User: The target is the PTS sugar transporter subunit IIA from Mycoplasmopsis, and what catches my eye on its binding face is a lone histidine; in this protein family, a conserved histidine carries the phosphate. Here are the two chains.
Target sequence: MKFEIKNLINENSIFLNVQGQSHDEVLENICIMLEKNNFIENAQKFFNALIYRENIMSTALNDQIAVPHGISSTVLKPFVALVRLENEIDWNAKDNKPVKLLFVIGTSKTDRDHQIDILQMISLLSLDEQLIEFFLKTNDTEKIKNMIDEKDLYIY
Starting binder, the first parent sequence: MKKRKIRILFNHLGHIIGYLAQVSNNPELKDLVKKYKSANDEEKKKVLEELEEFLKNGSPIFPKAIKIIEKFSKAIEE

Predicted starting complex, target first:
Amino acid sequence: MKFEIKNLINENSIFLNVQGQSHDEVLENICIMLEKNNFIENAQKFFNALIYRENIMSTALNDQIAVPHGISSTVLKPFVALVRLENEIDWNAKDNKPVKLLFVIGTSKTDRDHQIDILQMISLLSLDEQLIEFFLKTNDTEKIKNMIDEKDLYIY
Amino acid sequence: MKKRKIRILFNHLGHIIGYLAQVSNNPELKDLVKKYKSANDEEKKKVLEELEEFLKNGSPIFPKAIKIIEKFSKAIEE
Repeated sequence: MKFEIKNLINENSIFLNVQGQSHDEVLENICIMLEKNNFIENAQKFFNALIYRENIMSTALNDQIAVPHGISSTVLKPFVALVRLENEIDWNAKDNKPVKLLFVIGTSKTDRDHQIDILQMISLLSLDEQLIEFFLKTNDTEKIKNMIDEKDLYIY
Repeated sequence: MKKRKIRILFNHLGHIIGYLAQVSNNPELKDLVKKYKSANDEEKKKVLEELEEFLKNGSPIFPKAIKIIEKFSKAIEE
């Protein structure tokens, strides 16, 4: 089955200039936005799922990117939210370097096996330095969505 | 450049180990998570070898994980 990034990230799951001074504050604010846009039914429940996963091992990928992810019944369909933070935030990475770009991943308990596929897709996408720089600098969610659609990014 | 790529690959593999430990509730995988979190790059390679051996000798419940580890381990060697 072909699993495509363009079906997981849409304009209503692209959040730019997200506020927060700490790891937990940022994740709380993101969960409120996800609830408002109907990706999750309960912001607190998804926040708890994200924190549970973060406590196992930091979801940082490098000095720019983290992939917070959670499995929760509050998630109706698998989603990916592309989030750019207003401030660089400490993500408890071993190298102690902060992050500014998040790919927030949610799956339901019945779809949890897809989480590993989505994580792989985002990690491979993160190897494209020019694309990441574009996500870090572009202020137009429609341009970001169009770039994602044009890349034809998928997992086999 | 190369440091960035290798960092992303090691951290992604850590996320895979963490996911496997979480969903299986397996104490051996939880121990591998602890080793991986505290490891330097050379030690991480050894933990990945232990993980590959564990997955090959276990049931086929982790076939996606085996493929991912093999792919990313080869990419790290480049």
Which part of the binder sits near that histidine?

Advisor: The target's H69 lies beside the binder's first helix, which supplies most of the interface. The fourth helix adds a smaller patch, and the second touches the rim. Everything here, poses and binding verdicts alike, comes from structure prediction; nothing has been measured at the bench.

User: The first candidate carries R4E+I8Q, both on helix 1. In the parent sequence, R4 hydrogen-bonds to the backbone of the target's S126 and forms a salt bridge with its E129. I8 nestles among the target's L61, N62, S126 and L127. Is the R4E+I8Q variant a weaker or stronger partner for the target?

Advisor: Weaker, it appears from the models, so the parent sequence stays. Neither new side chain settles into a clear predicted position. A likely reason is that E4 brings negative charge towards the target's E129 while Q8 puts a polar group where a greasy one sat. The pair can't be separated here.

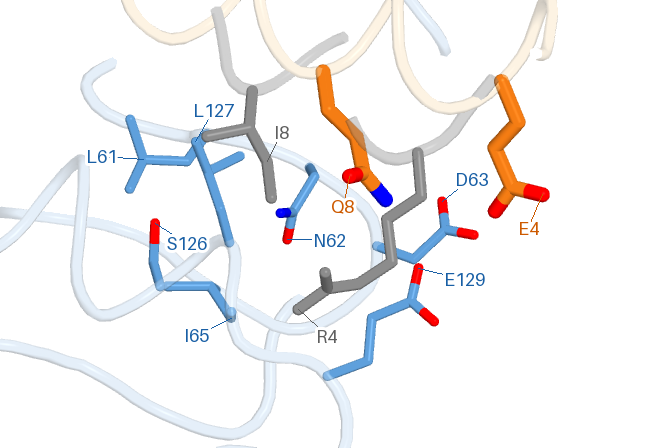
R4E and I8Q, with old side chains in gray, new ones in orange, and the target's L61, N62, D63, I65, S126, L127 and E129 in blue. Each close-up shows one of several predicted models, with close polar atoms joined by dashes; the text follows the consensus of the predictions, so the two can differ.

User: Next is H12F, further along helix 1. H12 rests on the target's L119, Q120 and S123, and hydrogen-bonds to S123. Suppose someone swapped in H12F. Would that be an upgrade for binding?

Advisor: Yes, a predicted upgrade, and F12 enters the parent sequence. The phenylalanine keeps all three neighbors but gives up the hydrogen bond to S123. Presumably a larger, greasier ring against L119 is worth more than that bond.

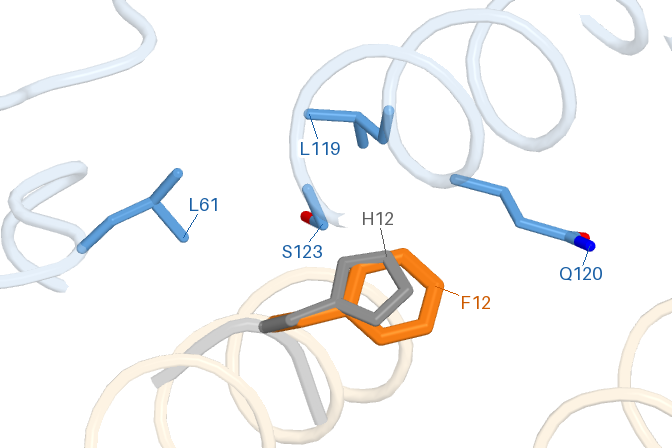
H12F beside the target's L61, L119, Q120 and S123.

User: Now Y19T, near the far end of helix 1. Y19 lies against the target's R112 and I116, and hydrogen-bonds to D113 and to the backbone of R112. Is the Y19T variant an improvement over the running best for binding the target?

Advisor: No, it's a large step backward by prediction, and the parent sequence keeps Y19. T19 has no clear modelled placement. Threonine is probably too small to replace both the ring's contact and the tyrosine's reach.

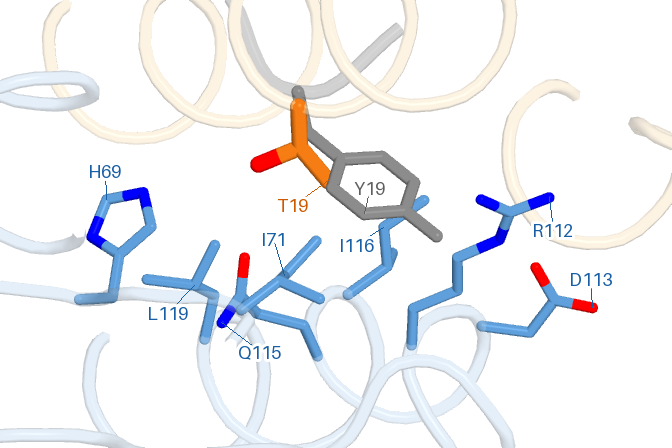
Y19T beside the target's H69, I71, R112, D113, Q115, I116 and L119.

User: The following candidate pairs H15S+L20V, both on helix 1. H15 touches the target's T59 and H69 and hydrogen-bonds to the backbone of T59 and A60. L20 has no steady contact with the target. Is the effect of H15S+L20V on affinity positive, negative, or null?

Advisor: Positive, the models suggest, and both edits join the parent sequence. S15 now hydrogen-bonds to the target's R53 through its own backbone, while V20 still touches nothing steadily. Elsewhere, the binder's V33 gains contact with I56 and K64 with I116. On paper H15 loses more than S15 gains, so the contacts don't really explain the improvement, nor which edit matters.

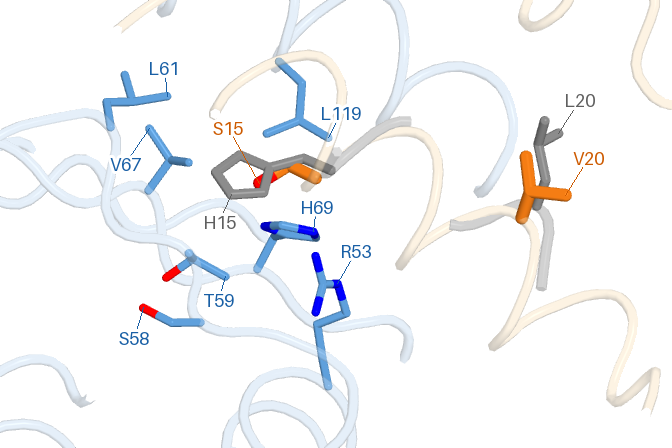
H15S and L20V near the target's R53, S58, T59, L61, V67, H69 and L119.

User: Then N11L+I16F, again on helix 1. N11 touches the target's L61 and hydrogen-bonds to its backbone; I16 rests on I116. Is the N11L+I16F variant a weaker or stronger partner for the target?

Advisor: Much weaker, it appears from the predictions, so the parent sequence is unchanged. Neither new residue finds a clear modelled position. Leucine can't make N11's side-chain hydrogen bond, and phenylalanine is bulkier than isoleucine; either could be responsible.

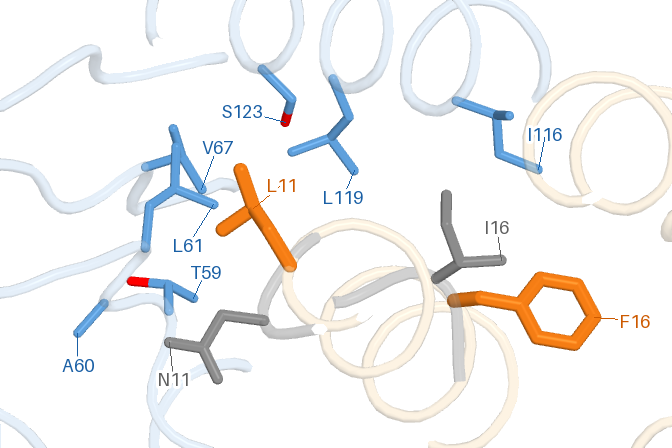
N11L and I16F laid onto the earlier design's pose, with the target's T59, A60, L61, V67, I116, L119 and S123.

User: Let's move to helix 4. I68 sits against the target's I116 and Q120. Suppose someone swapped in I68T. Would that be an upgrade for binding?

Advisor: No, more of a wash by prediction, and the parent sequence keeps I68. T68 only grazes I116 and Q120, yet the binder's R7 picks up a salt bridge with the target's D95, which may offset the loss.

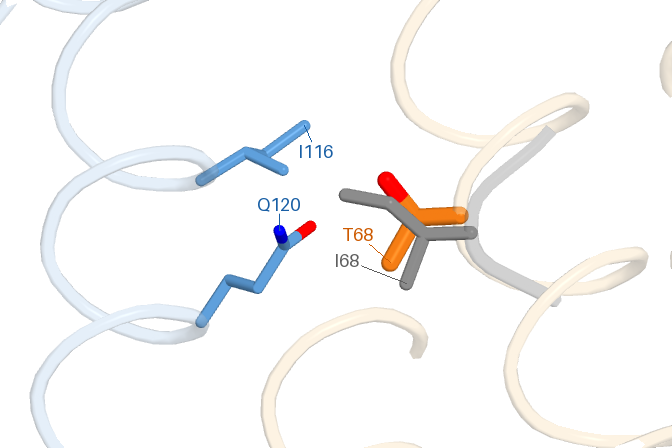
I68T beside the target's I116 and Q120.

User: R4K is a gentler edit, since it keeps the positive charge. In the current parent sequence, R4 hydrogen-bonds to the backbone of the target's S126 and L127 and lies along E129. Is the R4K variant an improvement over the running best for binding the target?

Advisor: No, it's a big step backward in the predictions, and R4 stays in the parent sequence. K4 merely brushes N62 and E129, with neither backbone bond. Charge alone seems insufficient; arginine's larger head, with more hydrogen-bonding groups, probably matters.

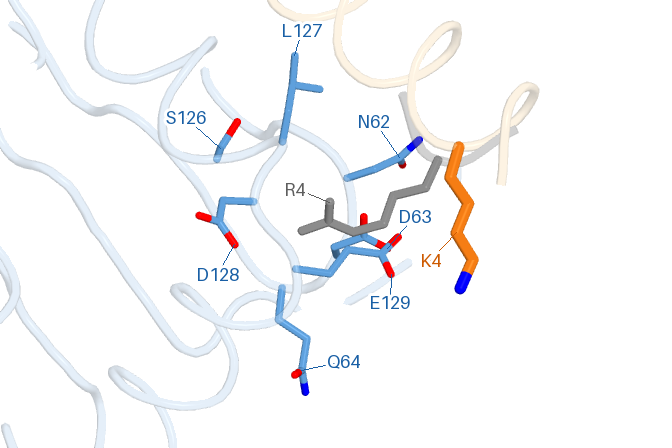
R4K beside the target's N62, D63, Q64, S126, L127, D128 and E129.

User: Back to helix 4, where F72 covers the target's Q120 and L124. Is the effect of F72Q on affinity positive, negative, or null?

Advisor: Negative, and strongly so as modelled; the parent sequence keeps F72. Q72 has no clear predicted placement. The likely loss is a greasy aromatic surface against L124, which a polar glutamine replaces poorly.

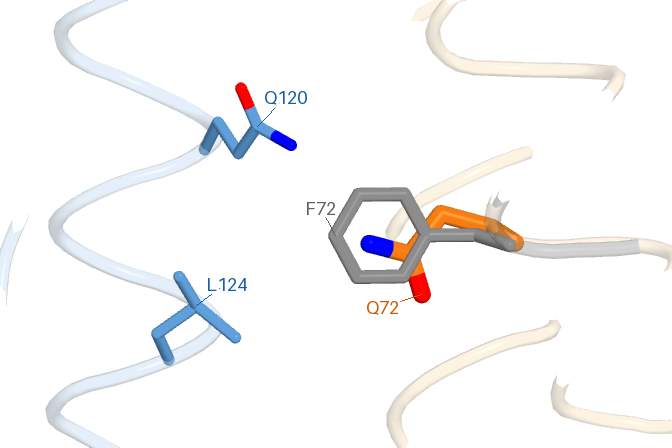
F72Q beside the target's Q120 and L124.

User: The next candidate has I8R+F12Q. I8 still fills the space between L61, N62, S126 and L127 on the target, and F12 covers L119, Q120 and S123. Is the I8R+F12Q variant a weaker or stronger partner for the target?

Advisor: Far weaker, it appears from the models, and the parent sequence stands. R8 gains a salt bridge with the target's E129 and touches L127. Q12 reaches L61 and S123, with a hydrogen bond to the S123 backbone. But the binder's R4 loses both backbone bonds and its contact with E129, perhaps because two arginines now compete there. The edits' shares remain unknown.

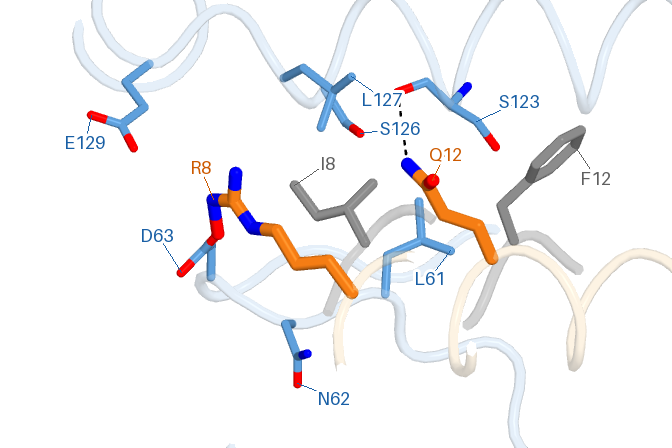
I8R and F12Q beside the target's L61, N62, D63, S123, S126, L127 and E129.

User: What about M1G+F12H? M1, at the loose start of the chain, makes no steady contact; F12 still covers L119, Q120 and S123. Suppose someone swapped in M1G+F12H. Would that be an upgrade for binding?

Advisor: No, a steep predicted downgrade, and the parent sequence remains. G1's backbone hydrogen-bonds to the target's E129, but H12 touches only L61 and S123. The binder's Y19 also loses its bond to D113. Giving up F12's greasier ring plausibly hurts, though M1G could contribute.

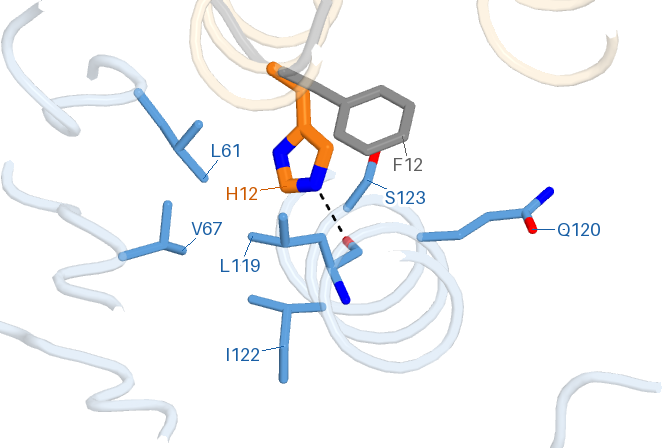
F12H beside the target's L61, V67, L119, Q120, I122 and S123.

User: Now a triple, K5Q+G18V+A75L. K5, on helix 1, lies on the target's L127. G18, on the same helix, just meets R53 and I56, and A75, on helix 4, has no steady contact. Is the K5Q+G18V+A75L variant an improvement over the running best for binding the target?

Advisor: Yes, a predicted improvement, and all three edits enter the parent sequence. Q5 stays on L127, L75 still touches nothing steadily, and V18 now contacts R53, I56 and M57. S15's side chain also hydrogen-bonds to R53. The extra greasy surface at V18 is a plausible reason, but no edit is isolated.

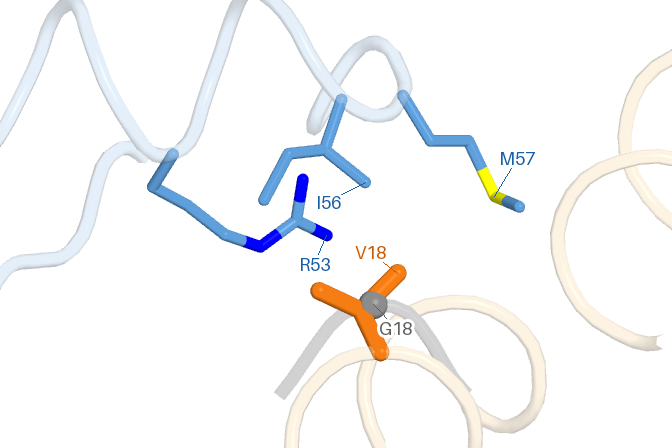
G18V beside the target's R53, I56 and M57.

User: I8R returns, this time with I68T. I8 has its usual neighbors, L61, N62, S126 and L127, and I68 touches I116 and Q120. Is the effect of I8R+I68T on affinity positive, negative, or null?

Advisor: Negative by a wide margin, according to the models, so the parent sequence holds. R8 forms salt bridges with the target's D63 and E129 and hydrogen-bonds to the S126 backbone, while T68 hydrogen-bonds to Q120. Meanwhile the binder's R4 loses its backbone bonds to S126 and L127. I68T alone was neutral in an earlier parent sequence, so suspicion falls on I8R, which again crowds positive charge beside R4.

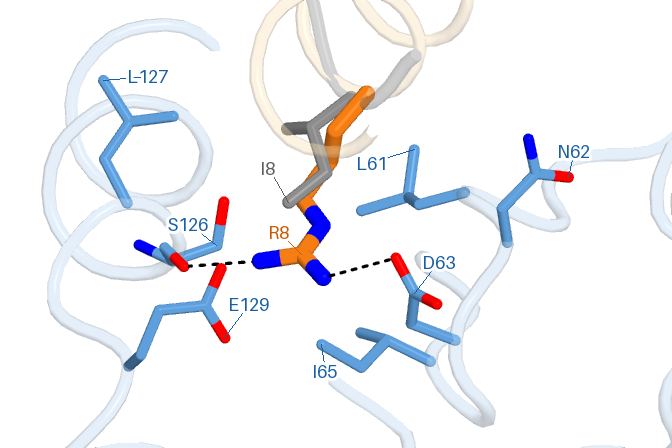
I8R beside the target's L61, N62, D63, I65, S126, L127 and E129.

User: Another triple: V18T+Y36V+S38G. V18 touches R53, I56 and M57 on the target. On helix 2, Y36 covers M57 and S38 lightly meets K94. Is the V18T+Y36V+S38G variant a weaker or stronger partner for the target?

Advisor: Much weaker, it appears from the predictions, and the parent sequence is kept. T18 holds R53 and I56 but loses M57. V36 still touches M57 and its backbone hydrogen-bonds to K94; G38 has no steady contact. Less greasy cover over M57 may be the cause, with the blame unassigned among the three.

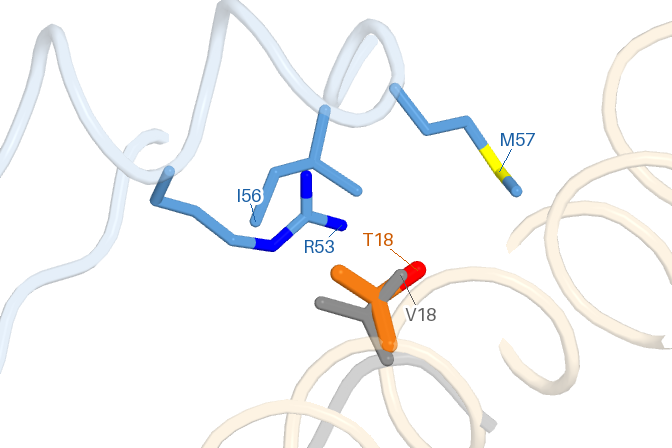
V18T beside the target's R53, I56 and M57.

User: Next, Q5K+I8R+V20L. Q5 lies on the target's L127, I8 sits among L61, N62, S126 and L127, and V20 makes no steady contact. Suppose someone swapped in Q5K+I8R+V20L. Would that be an upgrade for binding?

Advisor: No, a predicted downgrade, and the parent sequence stays. K5 touches L127 and E129 and hydrogen-bonds to the L127 backbone. R8 touches L61 and hydrogen-bonds to the S126 backbone, and L20 remains idle. R4 gives up its backbone bonds for a salt bridge with the target's D63. Positive charges crowding together may again be the trouble.

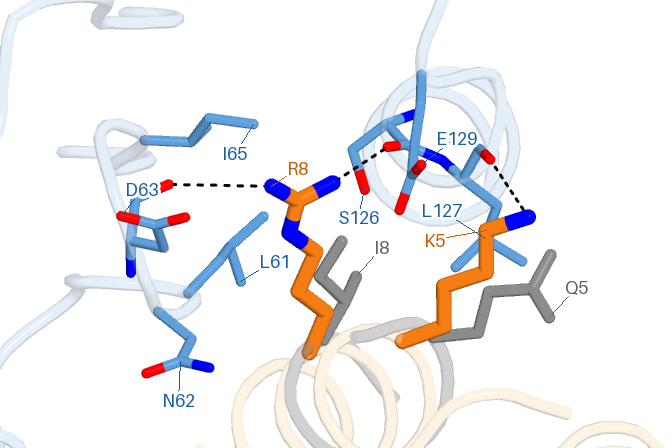
Q5K and I8R beside the target's L61, N62, D63, I65, S126, L127 and E129.

User: And I8R+N11D+I68T? I8 and I68 are placed as before, while N11 touches L61 and hydrogen-bonds to the backbone of the target's A60 and L61. Is the I8R+N11D+I68T variant an improvement over the running best for binding the target?

Advisor: No, it's a large step backward as modelled, and the parent sequence is untouched. R8 pairs with the target's D63 and hydrogen-bonds to the backbone of L61 and S126; T68 hydrogen-bonds to Q120. D11 bonds to N62 instead of the two backbone sites, and R4 loses its own backbone bonds. The new polar contacts apparently don't repay those losses, though the edits can't be ranked.

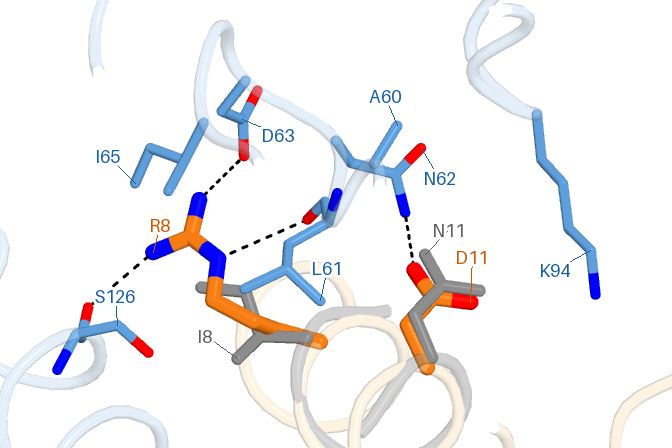
I8R and N11D beside the target's A60, L61, N62, D63, I65, K94 and S126.

User: V33A is a small trim on helix 2, where V33 lightly touches the target's I56 and M57. Is the effect of V33A on affinity positive, negative, or null?

Advisor: Null, or close to it, by prediction, and the parent sequence keeps V33. A33 still grazes M57. With so little contact to begin with, a smaller side chain probably costs little.

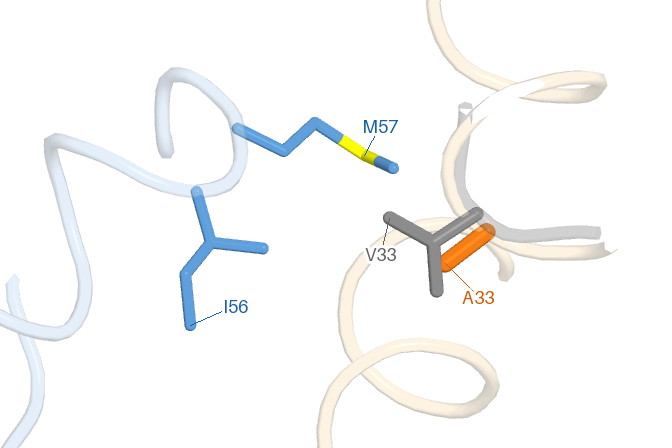
V33A beside the target's I56 and M57.

User: Consider R4Q+A65K+F72L. R4 hydrogen-bonds to the backbone of S126 and L127 and lies along E129. On helix 4, A65 just meets I116, and F72 covers Q120 and L124. Is the R4Q+A65K+F72L variant a weaker or stronger partner for the target?

Advisor: Far weaker, it appears from the models, so the parent sequence stands. Q4 only skims N62 and E129, K65 skims Q120, and L72 has no steady contact. Losing arginine's charge and phenylalanine's ring are both plausible causes, but the candidate can't divide them.

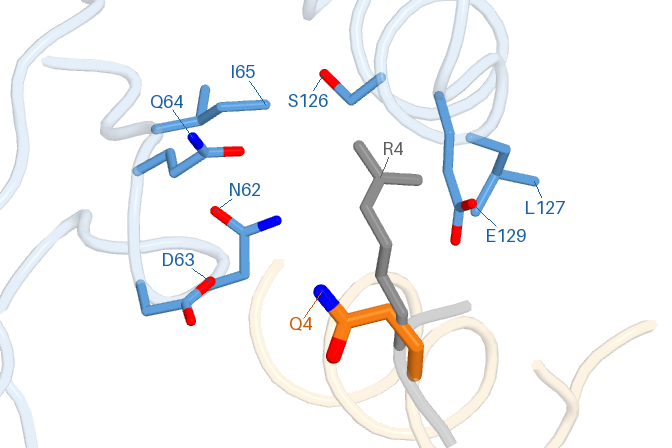
R4Q beside the target's N62, D63, Q64, I65, S126, L127 and E129.

User: So which sequence comes out on top?

Advisor: The parent sequence formed by K5Q+G18V+A75L, which also carries H12F and H15S+L20V. It is predicted to be a far better binder than the starting design, with a confidently modelled interface.
Best design: MKKRQIRILFNFLGSIIVYVAQVSNNPELKDLVKKYKSANDEEKKKVLEELEEFLKNGSPIFPKAIKIIEKFSKLIEE

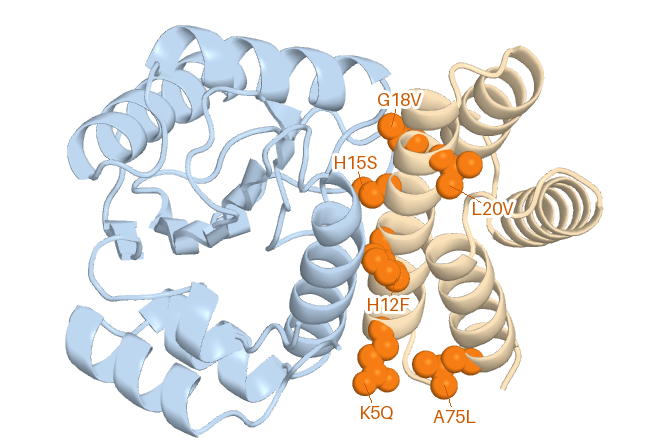
The whole complex, target in pale blue and binder in pale orange, with side chains that differ from the start shown as orange spheres.

User: What does this target want from a binder, then?

Advisor: The predictions favor a mostly greasy first helix with a few well-placed polar groups. At position 4 they favor arginine, reaching the backbone of the target's S126 and L127 beside E129; lysine alone fails badly, and glutamate and glutamine fail in company. Position 8 looks best as isoleucine among L61, N62, S126 and L127. Every candidate with arginine or glutamine there does worse, always alongside other edits, so avoiding polar or charged groups is a strong hint rather than proof.

At position 12, phenylalanine over L119, Q120 and S123 is favored over histidine. Position 19 wants tyrosine, for R112, D113 and I116, and position 72 wants an aromatic ring against Q120 and L124; threonine and glutamine, respectively, fail there on their own. Asparagine at 11 seems worth keeping for the backbone of A60 and L61, and valine at 18 for R53, I56 and M57, though both were tested only in combinations. The gain that came with serine at 15 remains unexplained.

Positions 33 and 68 tolerate smaller side chains when changed alone, so they offer room to vary. The broader caution is that a new salt bridge or hydrogen bond is not automatically a gain: in these models, arginine at 8 finds polar partners every time, yet R4's backbone bonds vanish and the predicted binding falls.